Researcher: The target is TusB from Enterobacterales, and the binder is an antibody Fv, each chain numbered sequentially from its first residue.
Target sequence: MLHTLRHSPFQCDFSALLRMLGPDDDLLMLEDGVIAALSATESLRALQASGAALFALGDDLVARGLSRYIPVEIRLVDYNGFVALAVKNPQQMVW
Starting binder, VH and VL: VH: QVHLVQSGAEVKEPGSSVTVSCKASGGISSYDIISWVRQAPGQGLEWMGGIIPVYGTATSAQRFQGRVTFTADESTTTVYMDLSSLRSDDTAVYYCARAQLPDEDSGYKFLTGPLISWGQGTLVTVSS VL: EIVMTQSPATLSLSSGERATLSCRASRSVDDDLAWYQQKPGQAPRLLIYDASTLITGFSARFAGSGSGTEFTLTISSLQSEDSAIYYCQQYDDGSPTTFGQGTKVEIK

Co-folded model of the target and the binder:
């Protein structure tokens, strides 16, 4: 399943997202959701513990000046990469 | 992690050429660099160059310039290393590995960074 | 070209001992330094990047330190699965990337 996180973990039901994430899922962080991927945060540790593949839209990081603060384990994607994730996953959930 | 799968081992004669392929499961974005590193038997690691597959921007280490070419297919999911004019000291395991640019507009001269994910390696043996 | 020199060439220790691996750059690379672990018959694995940032999945027994020209990898309590060759790599954006020649860590 593709999960798209568009909101800061402080402005959505992040606990519900964490309960649903598993090793077969893809998580794309975009818009303010990219804040969940910041290094040395509890939100990042929790996401990494889920076993899901973790992605962030690079343009949204650049726009927020955050590109330097994302660990290398988070895969940066462009818009075509977002489309590819949506095509790969028959189901999507938005957060 | 990104899974990189390389083509199988090859045995070559001196003066010939080899192509090693590297396929990325999960695709490749404009933020991805595919670097190539080789390791001769019992020796250390040697960087050969790299490519940004989405843009086709490539660079090679000076000692390989004129002999190595990096390309990607139209879908940009598979990258190729072509090494020509093979000689016995080209016998090595050839690795592809993924690095990541901080943004897609970066014009890094050498396409370098930490190598986050590695292919399994491809043994190329050049008979003497 | 930036030359990376590792020492010692081989480090033979008992299980539970502290391993200290050194990597020296011929000129400053700031913190643009990675460490790799390579076991026989396997590809290298990224262990540490930016001198001190540990990759998720490796034990906290591994620690990287240093900046500029002098770097250290420490394994606080050596275990049998840590037997490998360890390589440092510089990736200064003004230079082609280069690797050290490796340090082999083995258990007596």
């Amino acid at each position: 399943m593709l999960h798209t996180l568009r909101h800061s973990p402080f402005q959505c039901d992040f606990s519900a997202l964490l309960r649903m994430l598993g090793p077969d899922d893809d998580l794309l962080m975009l818009e303010d959701g990219v804040i969940a991927a910041l290094s040395a945060t509890e939100s990042l540790r929790a996401l990494q513990a889920s076993g899901a593949a973790l992605f962030a839209l690079g343009d949204d990081l650049v726009a927020r000046g955050l590109s330097r603060y994302i660990p290398v384990e988070i895969r940066l994607v462009d818009y075509n990469g977002f489309v590819a994730l949506a095509v790969k996953n028959p189901q999507q959930m938005v957060w | 992690q990104v899974h990189l799968v390389q083509s199988g081992a090859e045995v070559k004669e001196p003066g010939s050429s080899v192509t090693v392929s590297c396929k990325a499961s999960g695709g490749i974005s404009s933020y991805d660099i595919i670097s190539w590193v080789r390791q001769a038997p019992g020796q250390g690691l040697e960087w050969m160059g790299g490519i940004i597959p989405v843009y086709g921007t490539a660079t090679s280490a000076q000692r390989f310039q004129g002999r190595v070419t990096f390309t990607a297919d139209e879908s940009t999911t598979t990258v190729y290393m072509d090494l020509s004019s093979l000689r016995s000291d080209d016998t090595a395991v050839y690795y592809c590995a993924r690095a990541q640019l901080p943004d897609e507009d970066s014009g890094y001269k050498f396409l370098t960074g930490p190598l986050i994910s590695w292919g399994q390696g491809t043994l190329v043996t050049v008979s003497s | 070209e930036i030359v990376m020199t590792q020492s010692p060439a081989t480090l033979s220790l008992s299980s539970g001992e502290r391993a200290t691996l050194s990597c020296r750059a011929s000129r400053s690379v700031d913190d643009d330094l990675a460490w790799y672990q390579q076991k026989p018959g396997q590809a290298p694995r990224l262990l540490i990047y930016d001198a001190s940032t540990l990759i998720t999945g490796f034990s906290a027994r591994f620690a990287g330190s240093g900046s500029g020209t002098e770097f250290t990898l420490t394994i606080s309590s050596l275990q049998s699965e840590d037997s490998a060759i360890y390589y440092c790599q510089q990736y200064d954006d003004g230079s082609p990337t280069t690797f050290g020649q490796g340090t082999k860590v083995e258990i007596k």

Modeller: All structures and all binding outcomes discussed here are computed; none has been measured.

Researcher: The first design carries VH P102L, in CDR-H3. Does it bind the target better or worse than the starting binder?

Modeller: Better, by prediction, so L102 is carried forward. P102 only grazes target S67 and L76, and L102 touches the same two residues just as lightly. VL T56 also gains packing on target E73. A longer, greasier side chain may suit this edge, but the contacts barely account for the gain.

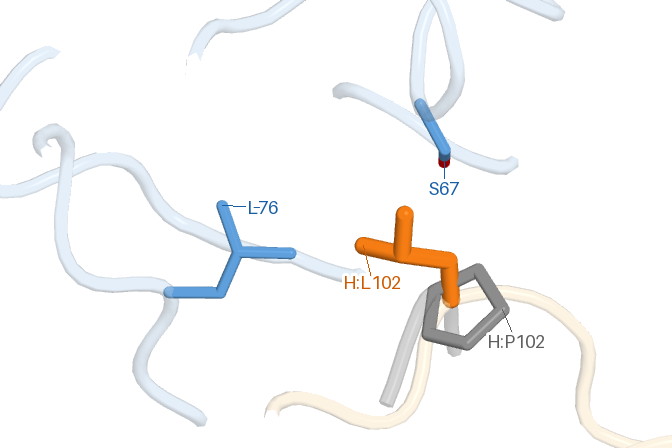
Close-up of VH P102L beside target S67 and L76, with the old side chain in gray, the new one in orange and the target in blue. These views use one predicted model apiece and draw its polar contacts as dashes; a bond that most other predictions lack is treated as absent in the text.

Researcher: Next is VH S29D, in CDR-H1. What is the expected affinity change?

Modeller: A decrease, so S29 stays. In the current lead, its side chain hydrogen-bonds to the backbone of target L76 and packs on V77. D29 keeps the V77 contact but swaps the L76 bond for one to the backbone of D78. That leaves its negative charge close to D78's own, a likely reason for the loss.

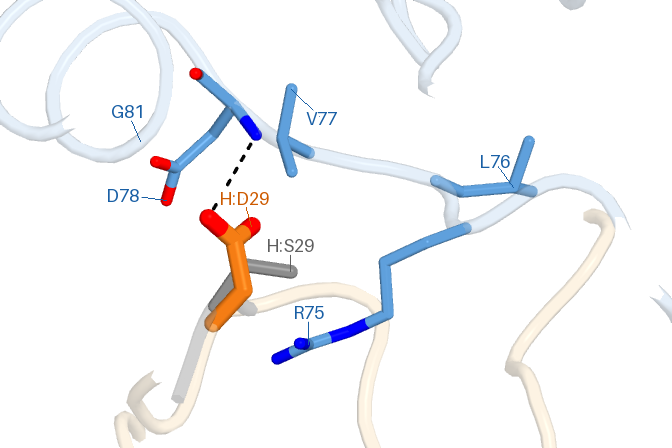
Close-up of VH S29D with target R75, L76, V77 and D78.

Researcher: Now four mutations together: VH Y31T/Q100V/L102Y and VL I55K. Is this design predicted to outperform the current lead?

Modeller: No, it underperforms by a wide margin in the predictions, and the lead is unchanged. The model can't place this variant reliably, so its new contacts are unknown. In the lead, VH Y31 packs on target G58, L76, V77 and D78 and hydrogen-bonds to D59, while VH Q100 bonds to the backbone of I74 and L76. T31 and V100 can't offer the same combination, but the four mutations can't be judged separately.

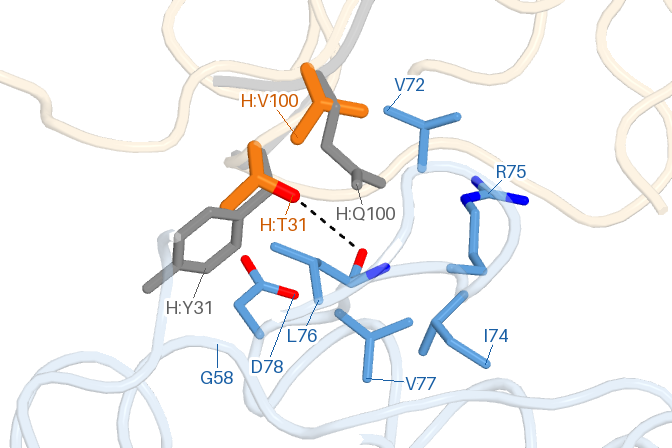
Close-up of VH Y31T and Q100V with target G58, I74, R75, L76, V77 and D78.

Researcher: VH E104P/G107P/F110Y/T112N changes four places along CDR-H3. What does it do to binding?

Modeller: It strengthens binding, according to the model, and all four mutations join the lead. None of these positions holds a steady target contact before or after. Elsewhere, VH L102 gains packing on target R68, while VL T56 loses its packing on E73. Prolines stiffen a loop, which may help, but the contacts don't settle it or show which mutation matters.

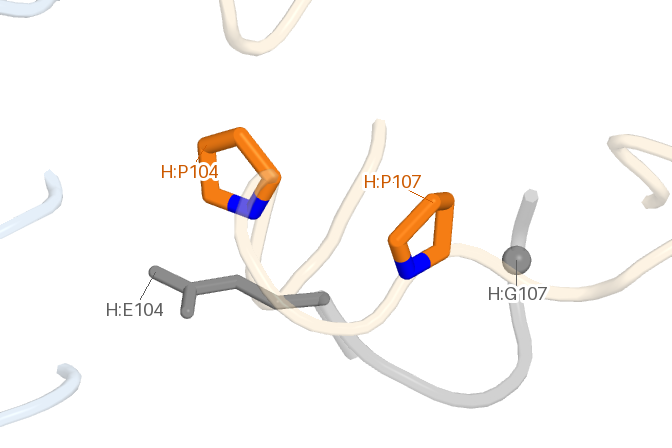
Close-up of VH E104P and G107P, with no target residue close enough to be drawn.

Researcher: VH Y31D changes the CDR-H1 tyrosine alone. Is it a favourable change for binding the target?

Modeller: No, the prediction is strongly unfavourable, and Y31 stays. Y31 combines broad packing on target G58, L76, V77 and D78 with hydrogen bonds to D59 and to the backbone of G58 and D59. Aspartate is small and negative, and this patch already holds D59 and D78, so lost packing and charge repulsion probably both count. The variant's own pose is too uncertain to read.

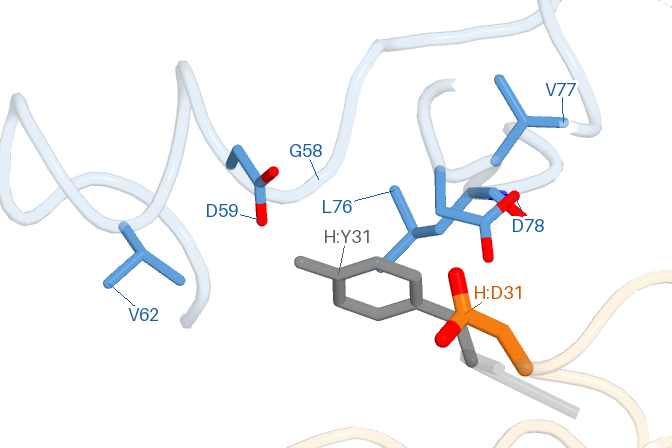
Close-up of VH Y31D with target G58, D59, L76, V77 and D78.

Researcher: Comment on whether VH R98A/P114E with VL Y49T/T56S favours or disfavours binding.

Modeller: It disfavours binding heavily, as modelled, so none of the four is kept. VL Y49, a framework residue, hydrogen-bonds to the backbone of target V72 and packs on it; T49 only grazes V72. VL S56 keeps its bonds to E73 but loses the one to Q48. VH E114 gains packing on V72, and VH A98 no longer sits near R75. The lost Y49 contacts look important, though the mutations aren't separated.

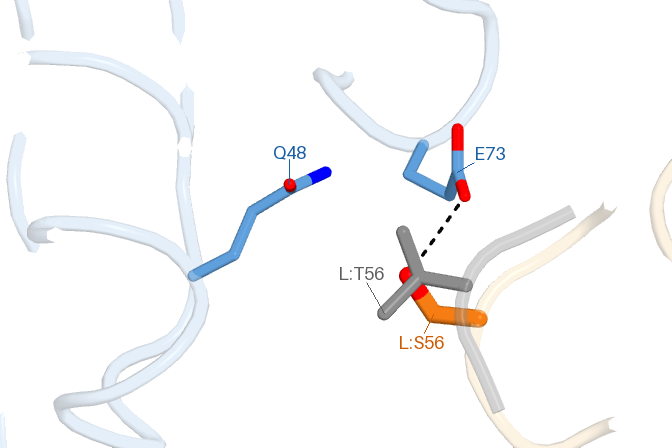
Close-up of VL T56S with target Q48 and E73.

Researcher: VH S30H is a single mutation in CDR-H1. Does it leave the binder better or worse than the current lead?

Modeller: Worse, the model predicts, so S30 remains. Both versions keep a backbone hydrogen bond to target D78. Serine's side chain adds a second bond to D78, whereas H30 packs on D78 without that bond. The bulkier ring apparently doesn't repay the loss.

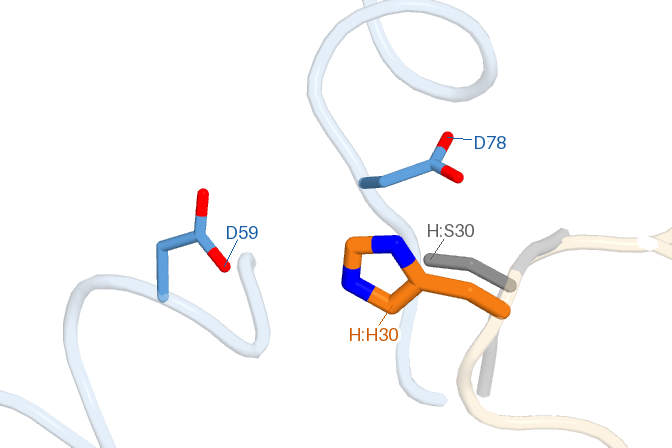
Close-up of VH S30H with target D59 and D78.

Researcher: What is the expected affinity change for VH Y31N/D103I with VL Y49F/I55H?

Modeller: A large decrease, and the lead stands. No dependable pose comes back, so only the lead's contacts can be read. N31 is polar but lacks the aromatic ring that Y31 packs on the target. F49 keeps a ring but lacks the hydroxyl of VL Y49, which hydrogen-bonds to the backbone of V72. VH D103 packs on V62 and VL I55 on E73. Any of the four could contribute.

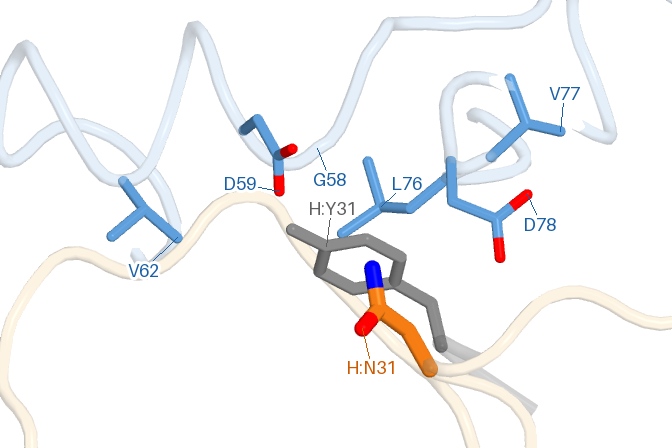
Close-up of VH Y31N, laid onto the earlier design's pose, with target G58, D59, L76, V77 and D78.

Researcher: Does VH G27Q/S29N/S30R/D103Y outperform the current lead?

Modeller: No, it is predicted to underperform, and nothing is carried forward. R30 forms salt bridges with target D59 and D78, but both S30 hydrogen bonds to D78 disappear. N29 keeps the bond to the L76 backbone and loses packing on V77. Q27 still bonds to R75 through its backbone, and Y103 still packs on V62. G26's backbone bond to R75 and L102's packing on R68 are lost too. The new salt bridges seemingly don't cover these losses.

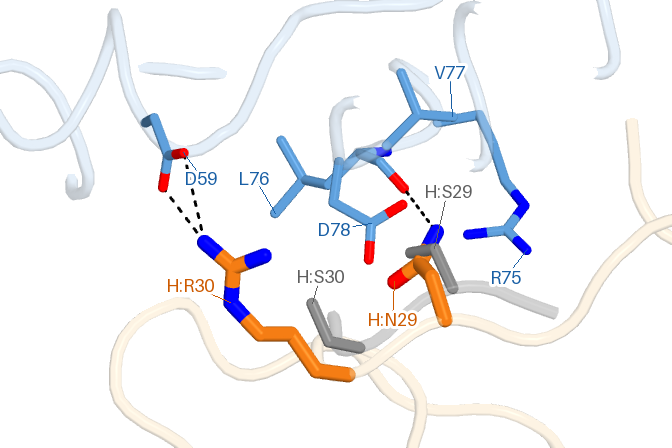
Close-up of VH S29N and S30R with target D59, R75, L76, V77 and D78.

Researcher: What does VH Y31R/D32R with VL I55L/T56R do to binding?

Modeller: It weakens binding severely in the predictions, so the lead is kept. The variant's placement is unreliable. The lead has VH D32 in a salt bridge with target R75, and R32 would bring a matching positive charge instead. R31 also gives up tyrosine's ring. Those are plausible causes, but the VL mutations came along as well.

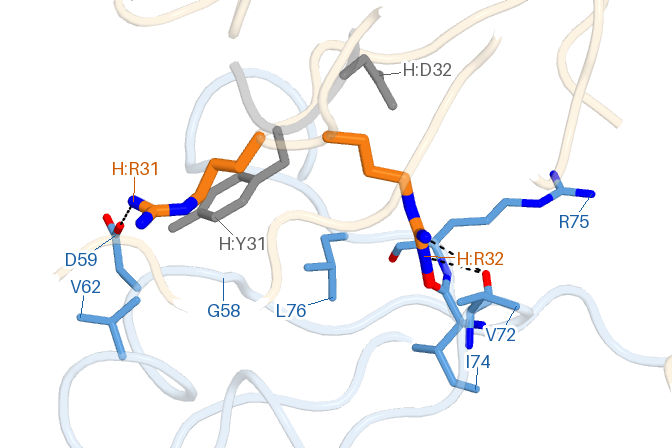
Close-up of VH Y31R and D32R with target G58, D59, I74, R75 and L76.

Researcher: VH Q100F is a single mutation in CDR-H3. Is it favourable?

Modeller: No, it is predicted to be very unfavourable, and Q100 stays. Q100's side chain hydrogen-bonds to the backbone of target I74 and L76. F100 packs more widely, on V72, I74, R75 and L76, but can't make those bonds. L102 also loses S67 and R68, and D103 loses V62. Extra greasy contact evidently doesn't replace the polar match here.

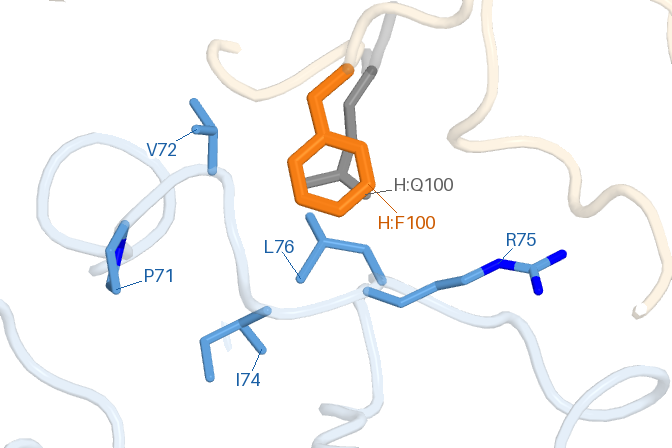
Close-up of VH Q100F with target P71, V72, I74, R75 and L76.

Researcher: Does VH D32R, on its own, favour or disfavour binding?

Modeller: It disfavours binding, by prediction, so D32 is retained. The salt bridge to target R75 vanishes, and R32 finds no steady partner. The backbone bonds from G26 and G27 to R75 go as well, as does S29's packing on V77. Repulsion between two positive charges is the likely cause.

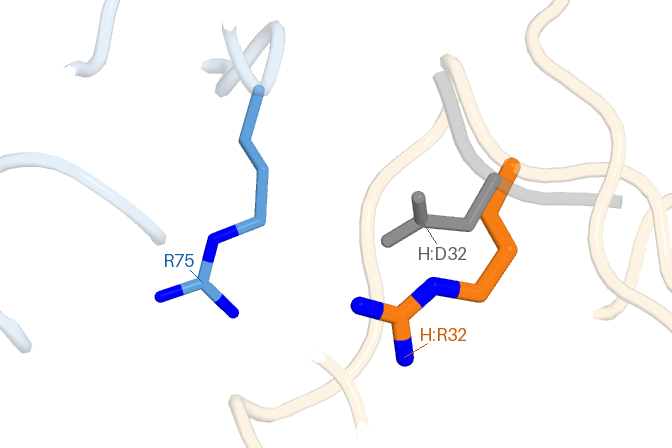
Close-up of VH D32R with target R75.

Researcher: VH G27Q/D32Y/R98D/Q100L: better or worse than the current lead?

Modeller: Far worse, in the model's ranking, and the lead holds. The pose can't be trusted. Y32 can't supply D32's negative charge to target R75, and L100 can't hydrogen-bond as Q100 does. D98 would put a negative charge where R98 now sits near R75, yet any benefit is hidden by the other changes.

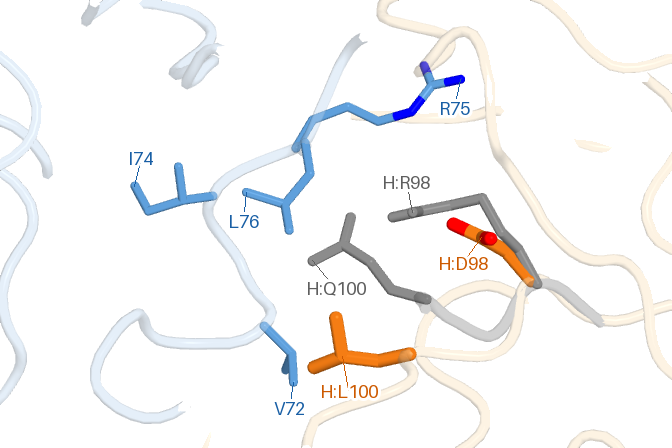
Close-up of VH R98D and Q100L, laid onto the earlier design's pose, with target V72, I74, R75 and L76.

Researcher: What affinity change is expected for VL T56R, in CDR-L2?

Modeller: None to speak of, so T56 is kept. T56 bonds to target Q48 and E73. R56 retains the backbone bond to E73, bonds to the backbone of Q48 and packs on both residues. VH Q100 loses its bond to I74, which may offset the new contacts.

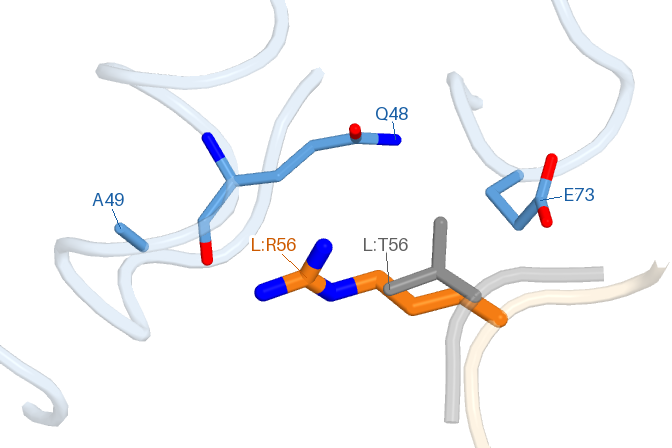
Close-up of VL T56R with target Q48, A49 and E73.

Researcher: Does VH G26N/S29G/S30T/Y31E outperform the current lead?

Modeller: No, it is predicted to fall far short, and the lead is unchanged. The model has no reliable placement for it. G29 has no side chain to reach the L76 backbone or V77, and E31 brings negative charge towards target D59 and D78 in place of a ring. Their shares can't be separated from those of N26 and T30.

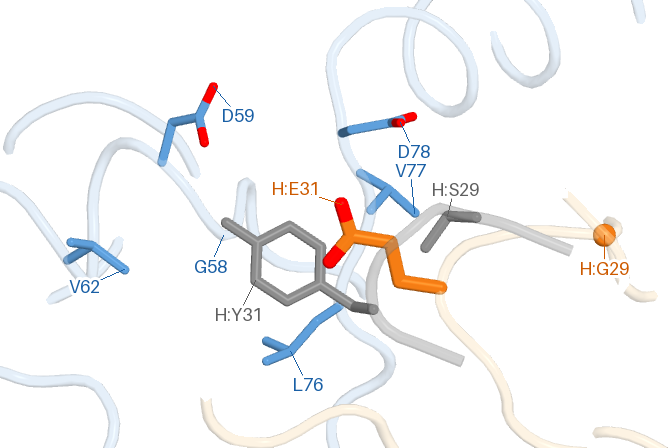
Close-up of VH S29G and Y31E with target G58, D59, L76, V77 and D78.

Researcher: What does VH I116Y, late in CDR-H3, do to binding?

Modeller: It weakens binding, as computed, so I116 stays. Both side chains pack on target V72, but with Y116 the Q100 bond to the L76 backbone is lost. The larger ring may disturb its surroundings.

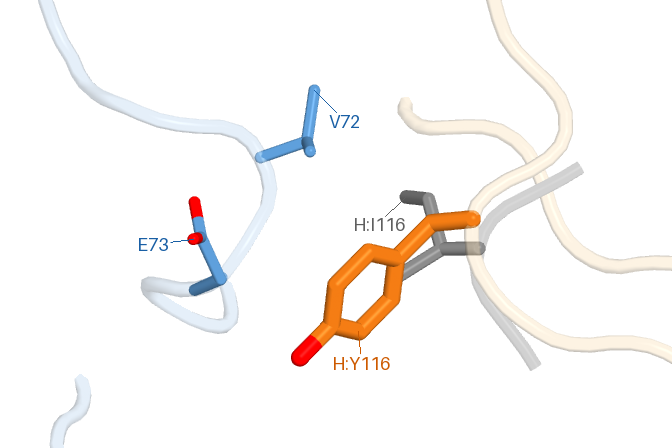
Close-up of VH I116Y with target V72 and E73.

Researcher: And VH S29R: is it a favourable change?

Modeller: No, the prediction is unfavourable, and S29 is kept. R29 still packs on target V77 and adds packing on R75, but its positive charge sits close to R75's. The side-chain bond to the L76 backbone is gone, along with S30's backbone bond to D78 and Y31's bond to D59.

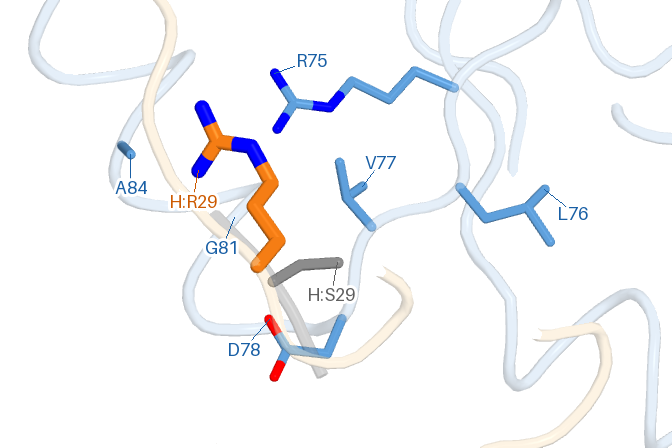
Close-up of VH S29R with target R75, L76, V77 and D78.

Researcher: Which design is the overall best?

Modeller: The lead with VH P102L/E104P/G107P/F110Y/T112N and an unchanged VL. It is predicted to bind far better than the starting binder.
Final binder, VH and VL: VH: QVHLVQSGAEVKEPGSSVTVSCKASGGISSYDIISWVRQAPGQGLEWMGGIIPVYGTATSAQRFQGRVTFTADESTTTVYMDLSSLRSDDTAVYYCARAQLLDPDSPYKYLNGPLISWGQGTLVTVSS VL: EIVMTQSPATLSLSSGERATLSCRASRSVDDDLAWYQQKPGQAPRLLIYDASTLITGFSARFAGSGSGTEFTLTISSLQSEDSAIYYCQQYDDGSPTTFGQGTKVEIK

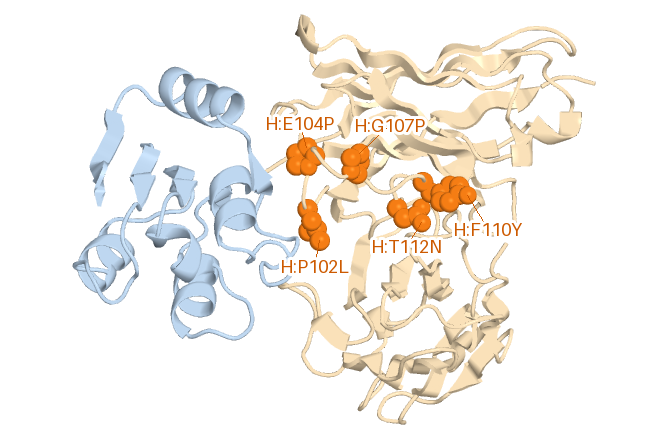
The whole final complex, with the target in pale blue, the binder in pale orange and the changed side chains as orange spheres.

Researcher: What does this target want from a binder?

Modeller: The predictions favor a polar, closely fitted CDR-H1. At VH 31, keep tyrosine: aspartate alone is far worse, and every combination replacing Y31 fares as badly. At 29 and 30, keep small serines that hydrogen-bond; charge at 29 and histidine at 30 each cost affinity. At 32, keep a negative charge for target R75 and avoid arginine.

In CDR-H3, position 100 needs glutamine's hydrogen bonding, not phenylalanine's bulk. Leucine suits 102, and isoleucine is preferred to tyrosine at 116. The changes at 104, 107, 110 and 112 help as a set, for reasons the contacts don't reveal.

On VL, Y49 looks worth keeping for its contacts with target V72, though it was only changed alongside other residues. Position 56 tolerates arginine as well as threonine. VH R98 and VL I55 remain open questions, since neither was tested alone.